# A nanobody against ribosome recycling factor

The target is ribosome recycling factor from the Parcubacteria group, a protein that helps disassemble ribosomes after translation. The site comprises strand residues Y41, A44, K45, T46, P47 and L51, helical residues K49, G50 and N70, and loop residues D36, F42, W67 and D68.

Target sequence: MEIPDFKNKLKEVSNFLSSELSKIRSGRATPALVEDILVDYFGAKTPIKGLAGISSLDARTLVIEPWDKNAVESIAKAIAGAGIGSQPIVNGNAIRVALSQLTEERRKELIKIVSQKMEEAKIRARRLRDEAVKDIQQEKSEDIKFRKKEEIEKTMKENNQVLDELKNKKEKELMS

Starting nanobody: EVQLVESGGGLVQAGGSLRLSCVASGITIKNSAMAWYRQPPGNERDWVATIYLGRKYYADSVKGRFTVSRDNAKNTLYLQMNSLEPEDTATYYCWDRNKKIWGQGTLVTVSS

Here is the predicted structure of the unmutated complex.
Amino acid sequence: MEIPDFKNKLKEVSNFLSSELSKIRSGRATPALVEDILVDYFGAKTPIKGLAGISSLDARTLVIEPWDKNAVESIAKAIAGAGIGSQPIVNGNAIRVALSQLTEERRKELIKIVSQKMEEAKIRARRLRDEAVKDIQQEKSEDIKFRKKEEIEKTMKENNQVLDELKNKKEKELMS
Amino acid sequence: EVQLVESGGGLVQAGGSLRLSCVASGITIKNSAMAWYRQPPGNERDWVATIYLGRKYYADSVKGRFTVSRDNAKNTLYLQMNSLEPEDTATYYCWDRNKKIWGQGTLVTVSS
């Protein structure tokens, strides 16, 4: 595994962790919670982001404003059936989704899940580091081998900092 | 009579580009929400892109590669498709919200 390829695969690890953490509901209202929910729109499955503008009214409330008035009830029904724990409220051509606060027990549970996903990412990063170190053993020059190993360790340290930042950001969102 | 007629489909190699057109007759498209959908062989019709009042929205699978646009003087909706992949092979349909109608479709085949 060449060092550029190693760096790319480490980036994939941090991107995957970011994606996994985004699936954990923090009680904050972001368009990501609803934008990919599919709605049956004149015989075609269409995500909400293709039918409506989505914005945050405040930290716990989404406003969905469909381009087509005829989609309002269908979007509200799709949101209600998506299991996000809140019933949408239709007000004219707008739909509001208010998120409930997490219980302390659920918050603690989600923090443990964040820690588990973080540990899984660190294990994957360590396996990639071990593969890269194994591959540099083909170097004939001990000086070049040492410098490449130092670059691998530097890259690992930087990646662990990115992973820690992702974890800390998500834990802060869950505690707020 | 109200019609949407798609054109510009065809056979293209991976990495290539095509521009689809959807000419509207019997209606004015200026203030309508319009969209492109595609139906891959053996699959359901999937949303591709929407344009409304200058706002443009794209499916994740095409974002950065496809551009929807509209020429009001020609009453025509466009889909510029760049960096085509075999997975983009489908019949492409134009949709108009005001009349709630589909075009007849234009076939795009992307070979590897």

Numbering runs sequentially along each chain, without an antibody scheme. All structures and binding changes are computed, not measured. Each variant derives from the current lead, initially the starting nanobody.

## Y57W/W95S

Binder Y57 lies in CDR2 and W95 in CDR3; their contacts are unknown because the starting nanobody cannot be placed reliably. With Y57W/W95S, predicted association seems to deteriorate. The variant's placement is also uncertain, leaving the loss unexplained, and the start remains the current lead.

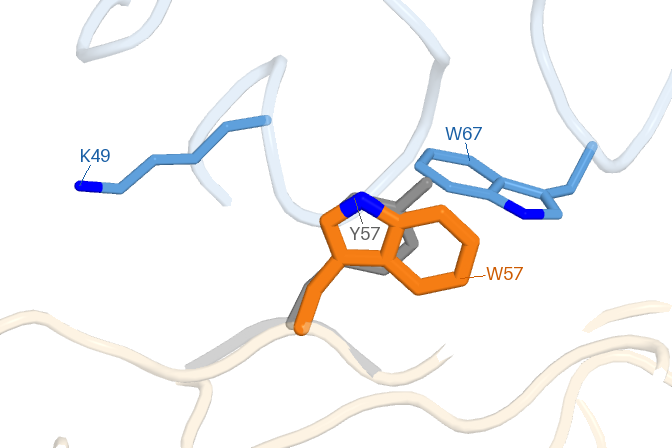
Y57W near target K49 and W67, with the old side chain gray, the new orange and target residues blue. Here and below, any dashes link polar atoms that lie close in one sampled model; the discussion ignores those that don't recur across predictions.

## K100W

K100, in CDR3, likewise has no assignable partners. The computation gives tighter binding for K100W, which becomes the current lead. The tryptophan only grazes target F42, too little to explain the gain.

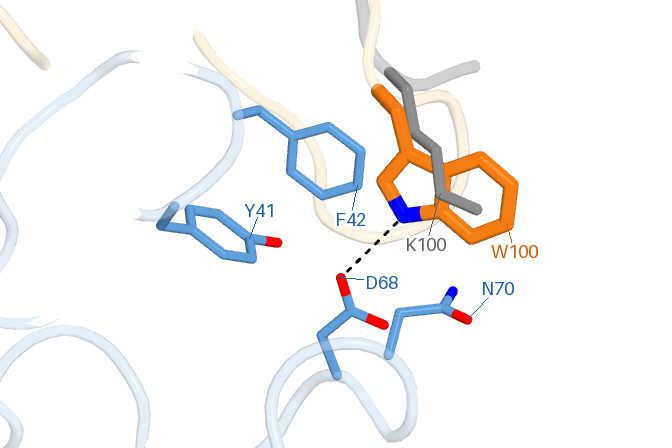
K100W near target Y41, F42, D68 and N70.

## R97F

In CDR3, R97 hydrogen-bonds to the backbone of target W67 and touches D68. With R97F applied, predicted binding is enhanced, and the substitution is kept. Phenylalanine rests against target Y41, L51, W67 and D68. Covering this largely nonpolar patch probably outweighs the lost hydrogen bond and binder W102's lost contacts with target F42 and A44.

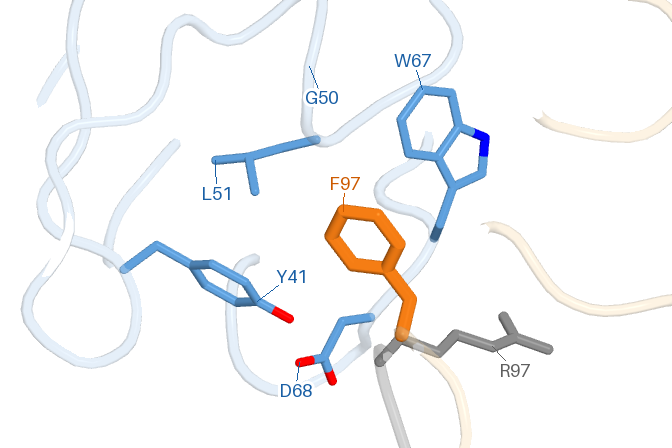
R97F among target Y41, L51, W67 and D68.

## A33K

A33, in CDR1, sits against target W67. With A33K, modelled association seems to deteriorate, and alanine stays. Lysine still meets W67, and binder R45 and W102 gain contacts with target K45 and A44, respectively. A long, charged side chain may nevertheless be costly beside the indole.

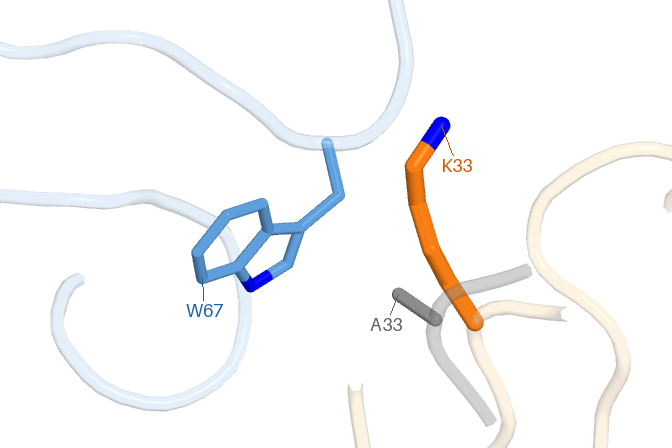
A33K beside target W67.

## Y57W/F97W

Binder Y57 touches target W67, while F97 covers the nonpolar patch. Much weaker binding is computed for Y57W/F97W, which is discarded. No dependable pose emerges; the larger rings may crowd W67, but neither can be blamed alone.

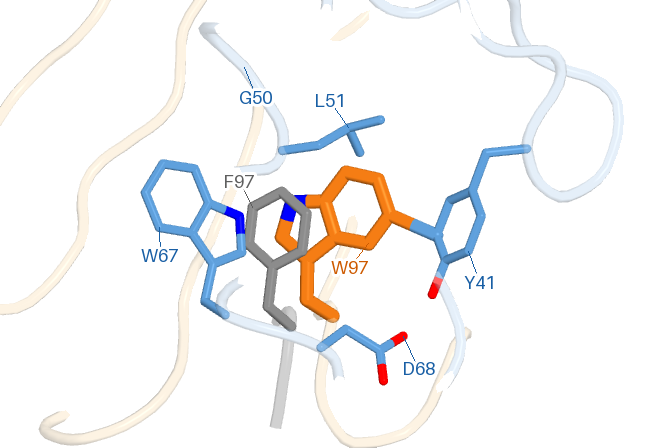
F97W among target Y41, L51, W67 and D68.

## F97R/W100I

Alongside F97, binder W100 now contacts target F42, D68 and N70, hydrogen-bonding to D68. With F97R/W100I applied, predicted binding is reduced, so both aromatics stay. Arginine retains only D68 and isoleucine only F42, while binder Y57 leaves target W67. Sparser packing and the missing hydrogen bond plausibly account for the decline.

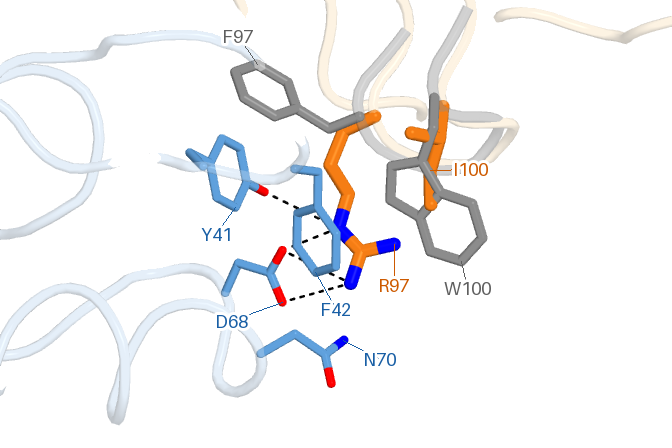
F97R/W100I near target Y41, F42, D68 and N70, with the earlier binder superimposed on the new pose.

## T50Q/Y58G

In CDR2, T50 hydrogen-bonds to the backbone of target G50, and the backbone of Y58 to target K49. With T50Q/Y58G, predicted association seems to deteriorate sharply, and the pair is dropped. The binder can no longer be placed with confidence. Glutamine may be too long for this close approach, or glycine may loosen the backbone.

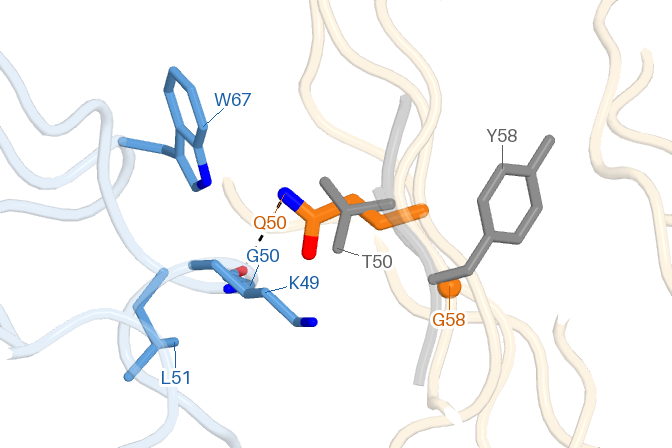
T50Q/Y58G near target K49, G50 and W67.

## T50D/Y52F/Y58I

These substitutions revisit both positions and add CDR2 residue Y52, which leans on target W67. Computed binding is far weaker, and the current lead stands. Without a reliable pose the cause is uncertain, although burying aspartate against the target backbone could be expensive.

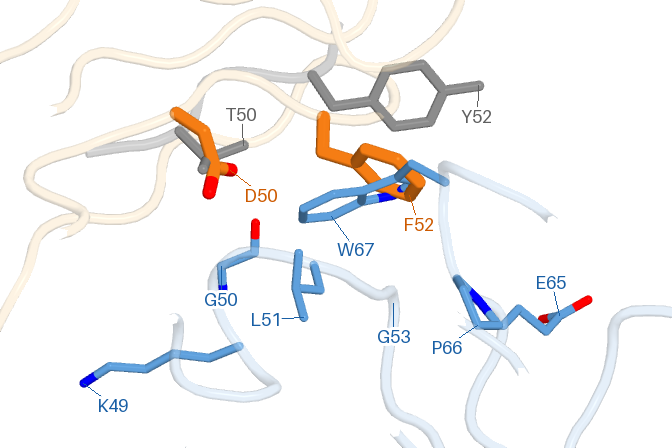
Y52F and T50D near target G50 and W67, with the variant superimposed on the earlier pose.

## Y52K/Y57Q

Both CDR2 tyrosines contact target W67. With Y52K/Y57Q applied, binding is predicted to be enhanced, and both substitutions carry forward. K52 still lies against W67, Q57 meets target K49, and binder T50 settles against target G50. Slimmer side chains may allow closer seating, though their separate contributions are unknown.

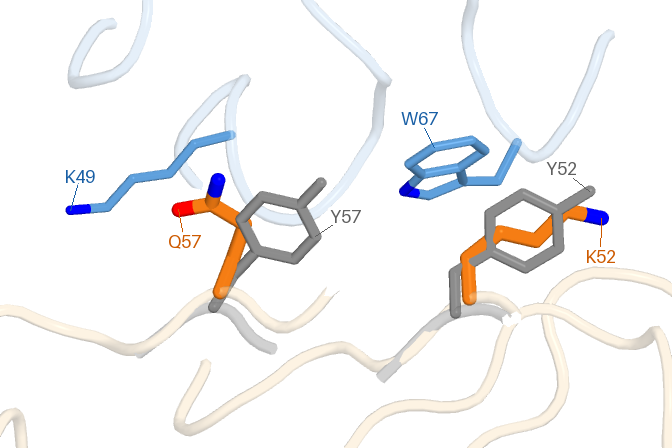
Y52K/Y57Q beside target K49 and W67.

## W95Y/N98V

In CDR3, W95 contacts target Y41 and F42 and hydrogen-bonds to Y41; binder N98 merely brushes target W67. With W95Y/N98V, modelled association seems to hold, leaving the current lead in place. Valine remains peripheral, and tyrosine preserves the Y41 interactions. These may matter more than the lost contacts of position 95 with F42 and binder F97 with target D68.

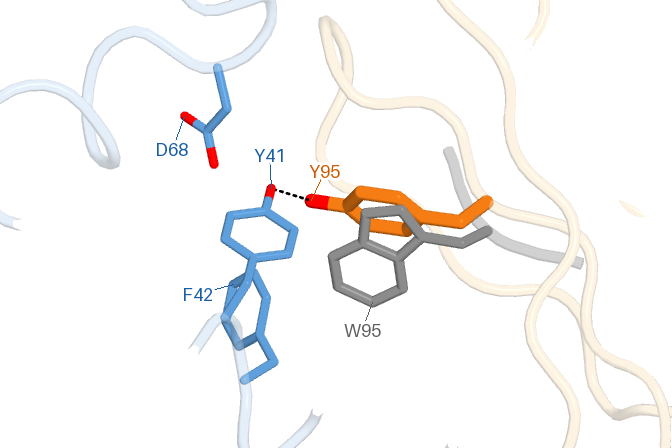
W95Y near target Y41, F42 and D68.

## T50H/R55Y/Y58T

Binder T50 and Y58 engage target G50 and K49, while R55, also in CDR2, skims target W67. Much weaker binding is computed for this set, which is rejected. H50 trades G50 for W67, T58 scarcely reaches K49, and Y55 has no lasting partner. Binder A33 also leaves W67, and W95 loses its hydrogen bond to target Y41. New framework contacts with target A44 and K45 suggest a shifted binder, perhaps displaced by histidine.

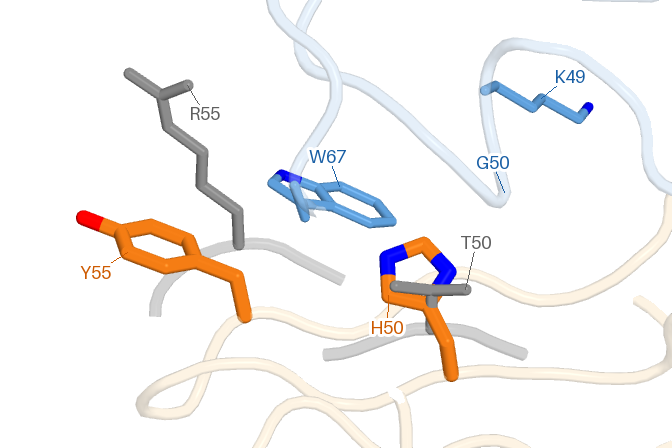
T50H and R55Y near target K49, G50 and W67.

## W95Y/F97I

Binder W95 and F97 both meet target Y41 at the nonpolar patch. With W95Y/F97I applied, predicted binding is maintained, and the current lead is unchanged. Tyrosine keeps the Y41 hydrogen bond, but isoleucine reaches only target W67 and D68, and binder D60 loses its salt bridge to target K49. A new hydrogen bond from binder N98 to the W67 backbone may compensate.

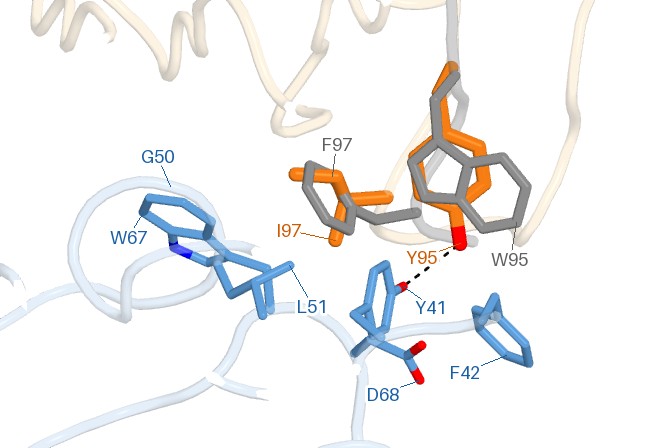
W95Y/F97I among target Y41, F42, L51, W67 and D68.

## R55V

Binder R55 makes only glancing contact with target W67. With R55V, predicted association seems to hold, and the substitution is not adopted. Valine finds no persistent partner, suggesting that this position contributes little directly.

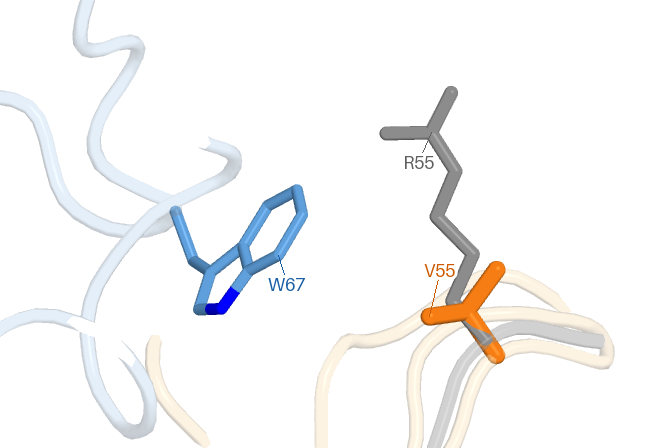
R55V with target W67.

## T50H/Q57Y/W100H

Binder T50 meets target G50, Q57 meets K49, and W100 spans F42, D68 and N70. The computation gives far weaker binding, and none of these substitutions is kept. H50 touches G50 and W67 without the backbone hydrogen bond, Y57 disengages, and H100 keeps F42 and D68 but loses N70. Binder A33 and W95 suffer the same losses as in the earlier T50H variant, implicating that substitution without isolating it.

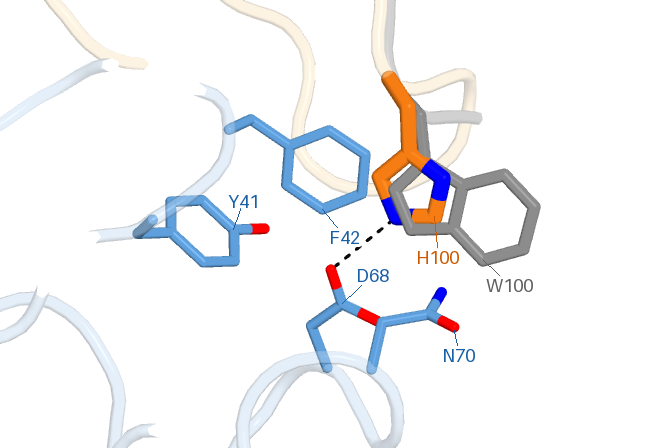
W100H near target Y41, F42, D68 and N70.

## Q57E

Binder Q57 lies along target K49. With Q57E applied, binding is expected to be maintained, and glutamine stays. Glutamate keeps the contact but forms no salt bridge, perhaps explaining why the complementary charge brings no gain.

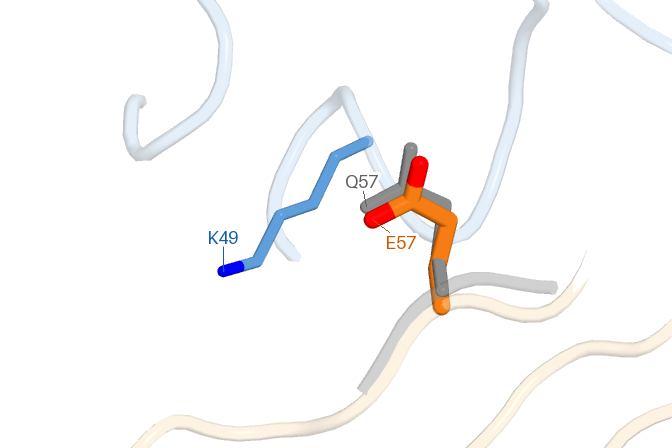
Q57E beside target K49.

## K52R/Q57I/F97L

Binder K52 touches target W67, Q57 touches K49, and F97 fills the nonpolar patch. Computed binding is essentially unaltered, so the current lead remains. Arginine keeps W67, isoleucine reaches K49 and W67, and leucine retains only target Y41 and L51. Added W67 contacts, including a hydrogen bond from binder N98 to its backbone, may offset leucine's shorter reach.

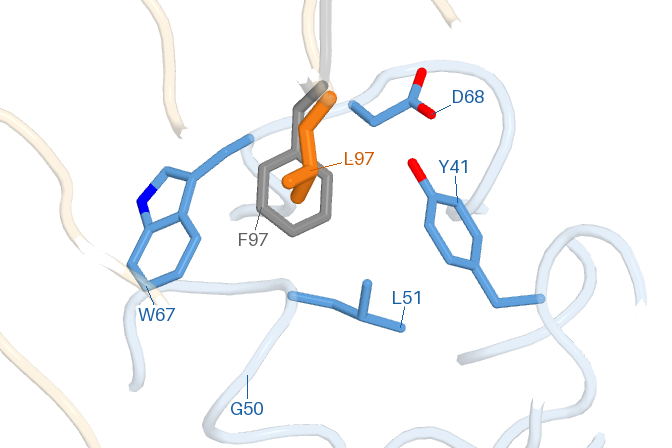
F97L among target Y41, L51, W67 and D68.

## R55L/K56T/W100H

In CDR2, R55 grazes target W67 and K56 has no regular partner; binder W100 hydrogen-bonds to target D68 beside F42 and N70. With these substitutions, predicted association seems to improve, and the variant becomes the current lead. L55 and T56 make no sustained contact, whereas H100 keeps tryptophan's interactions and adds a hydrogen bond to N70. That bond is a plausible cause, though removing positive charge from CDR2 could also contribute.

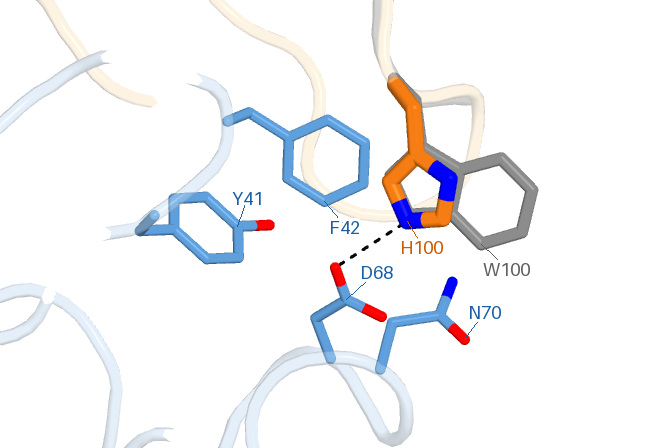
W100H near target Y41, F42, D68 and N70.

## The resulting interface

The best design overall carries Y52K/R55L/K56T/Y57Q/R97F/K100H. It has a confidently modelled interface and is predicted to bind far better than the start.

Final sequence: EVQLVESGGGLVQAGGSLRLSCVASGITIKNSAMAWYRQPPGNERDWVATIKLGLTQYADSVKGRFTVSRDNAKNTLYLQMNSLEPEDTATYYCWDFNKHIWGQGTLVTVSS

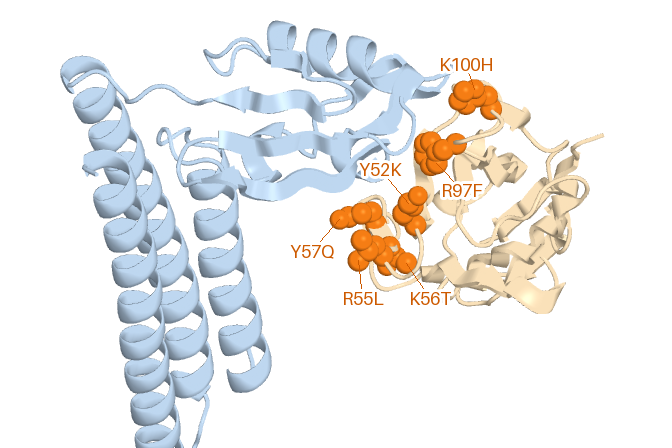
The whole complex, with the target pale blue, the binder pale orange and side chains differing from the start as orange spheres.

The predictions favor a CDR3 that combines nonpolar packing with hydrogen bonds. Position 97 suits a hydrophobic side chain against target Y41, L51 and W67: phenylalanine outperforms arginine, and leucine or isoleucine is tolerated in combination with other substitutions. Position 95 suits an aromatic that hydrogen-bonds to target Y41, and position 100 a polar ring reaching target F42, D68 and N70.

Elsewhere, they favor small residues at close approaches, with binder A33 against target W67 and T50 bonded to the target G50 backbone. Binder positions 52 and 57 accept several nonaromatic side chains. The unvaried framework completes the interface: Y37 meets target A44 and T46, W47 covers target T46, P47, K49 and G50, and D60 pairs with target K49 despite the nearby like charge of target D36.

The predictions argue against lysine at binder position 33 and arginine at 97. Replacing T50 or Y58, or placing tryptophan at 57 or 97, also appears unfavorable, although that evidence comes only from combined substitutions.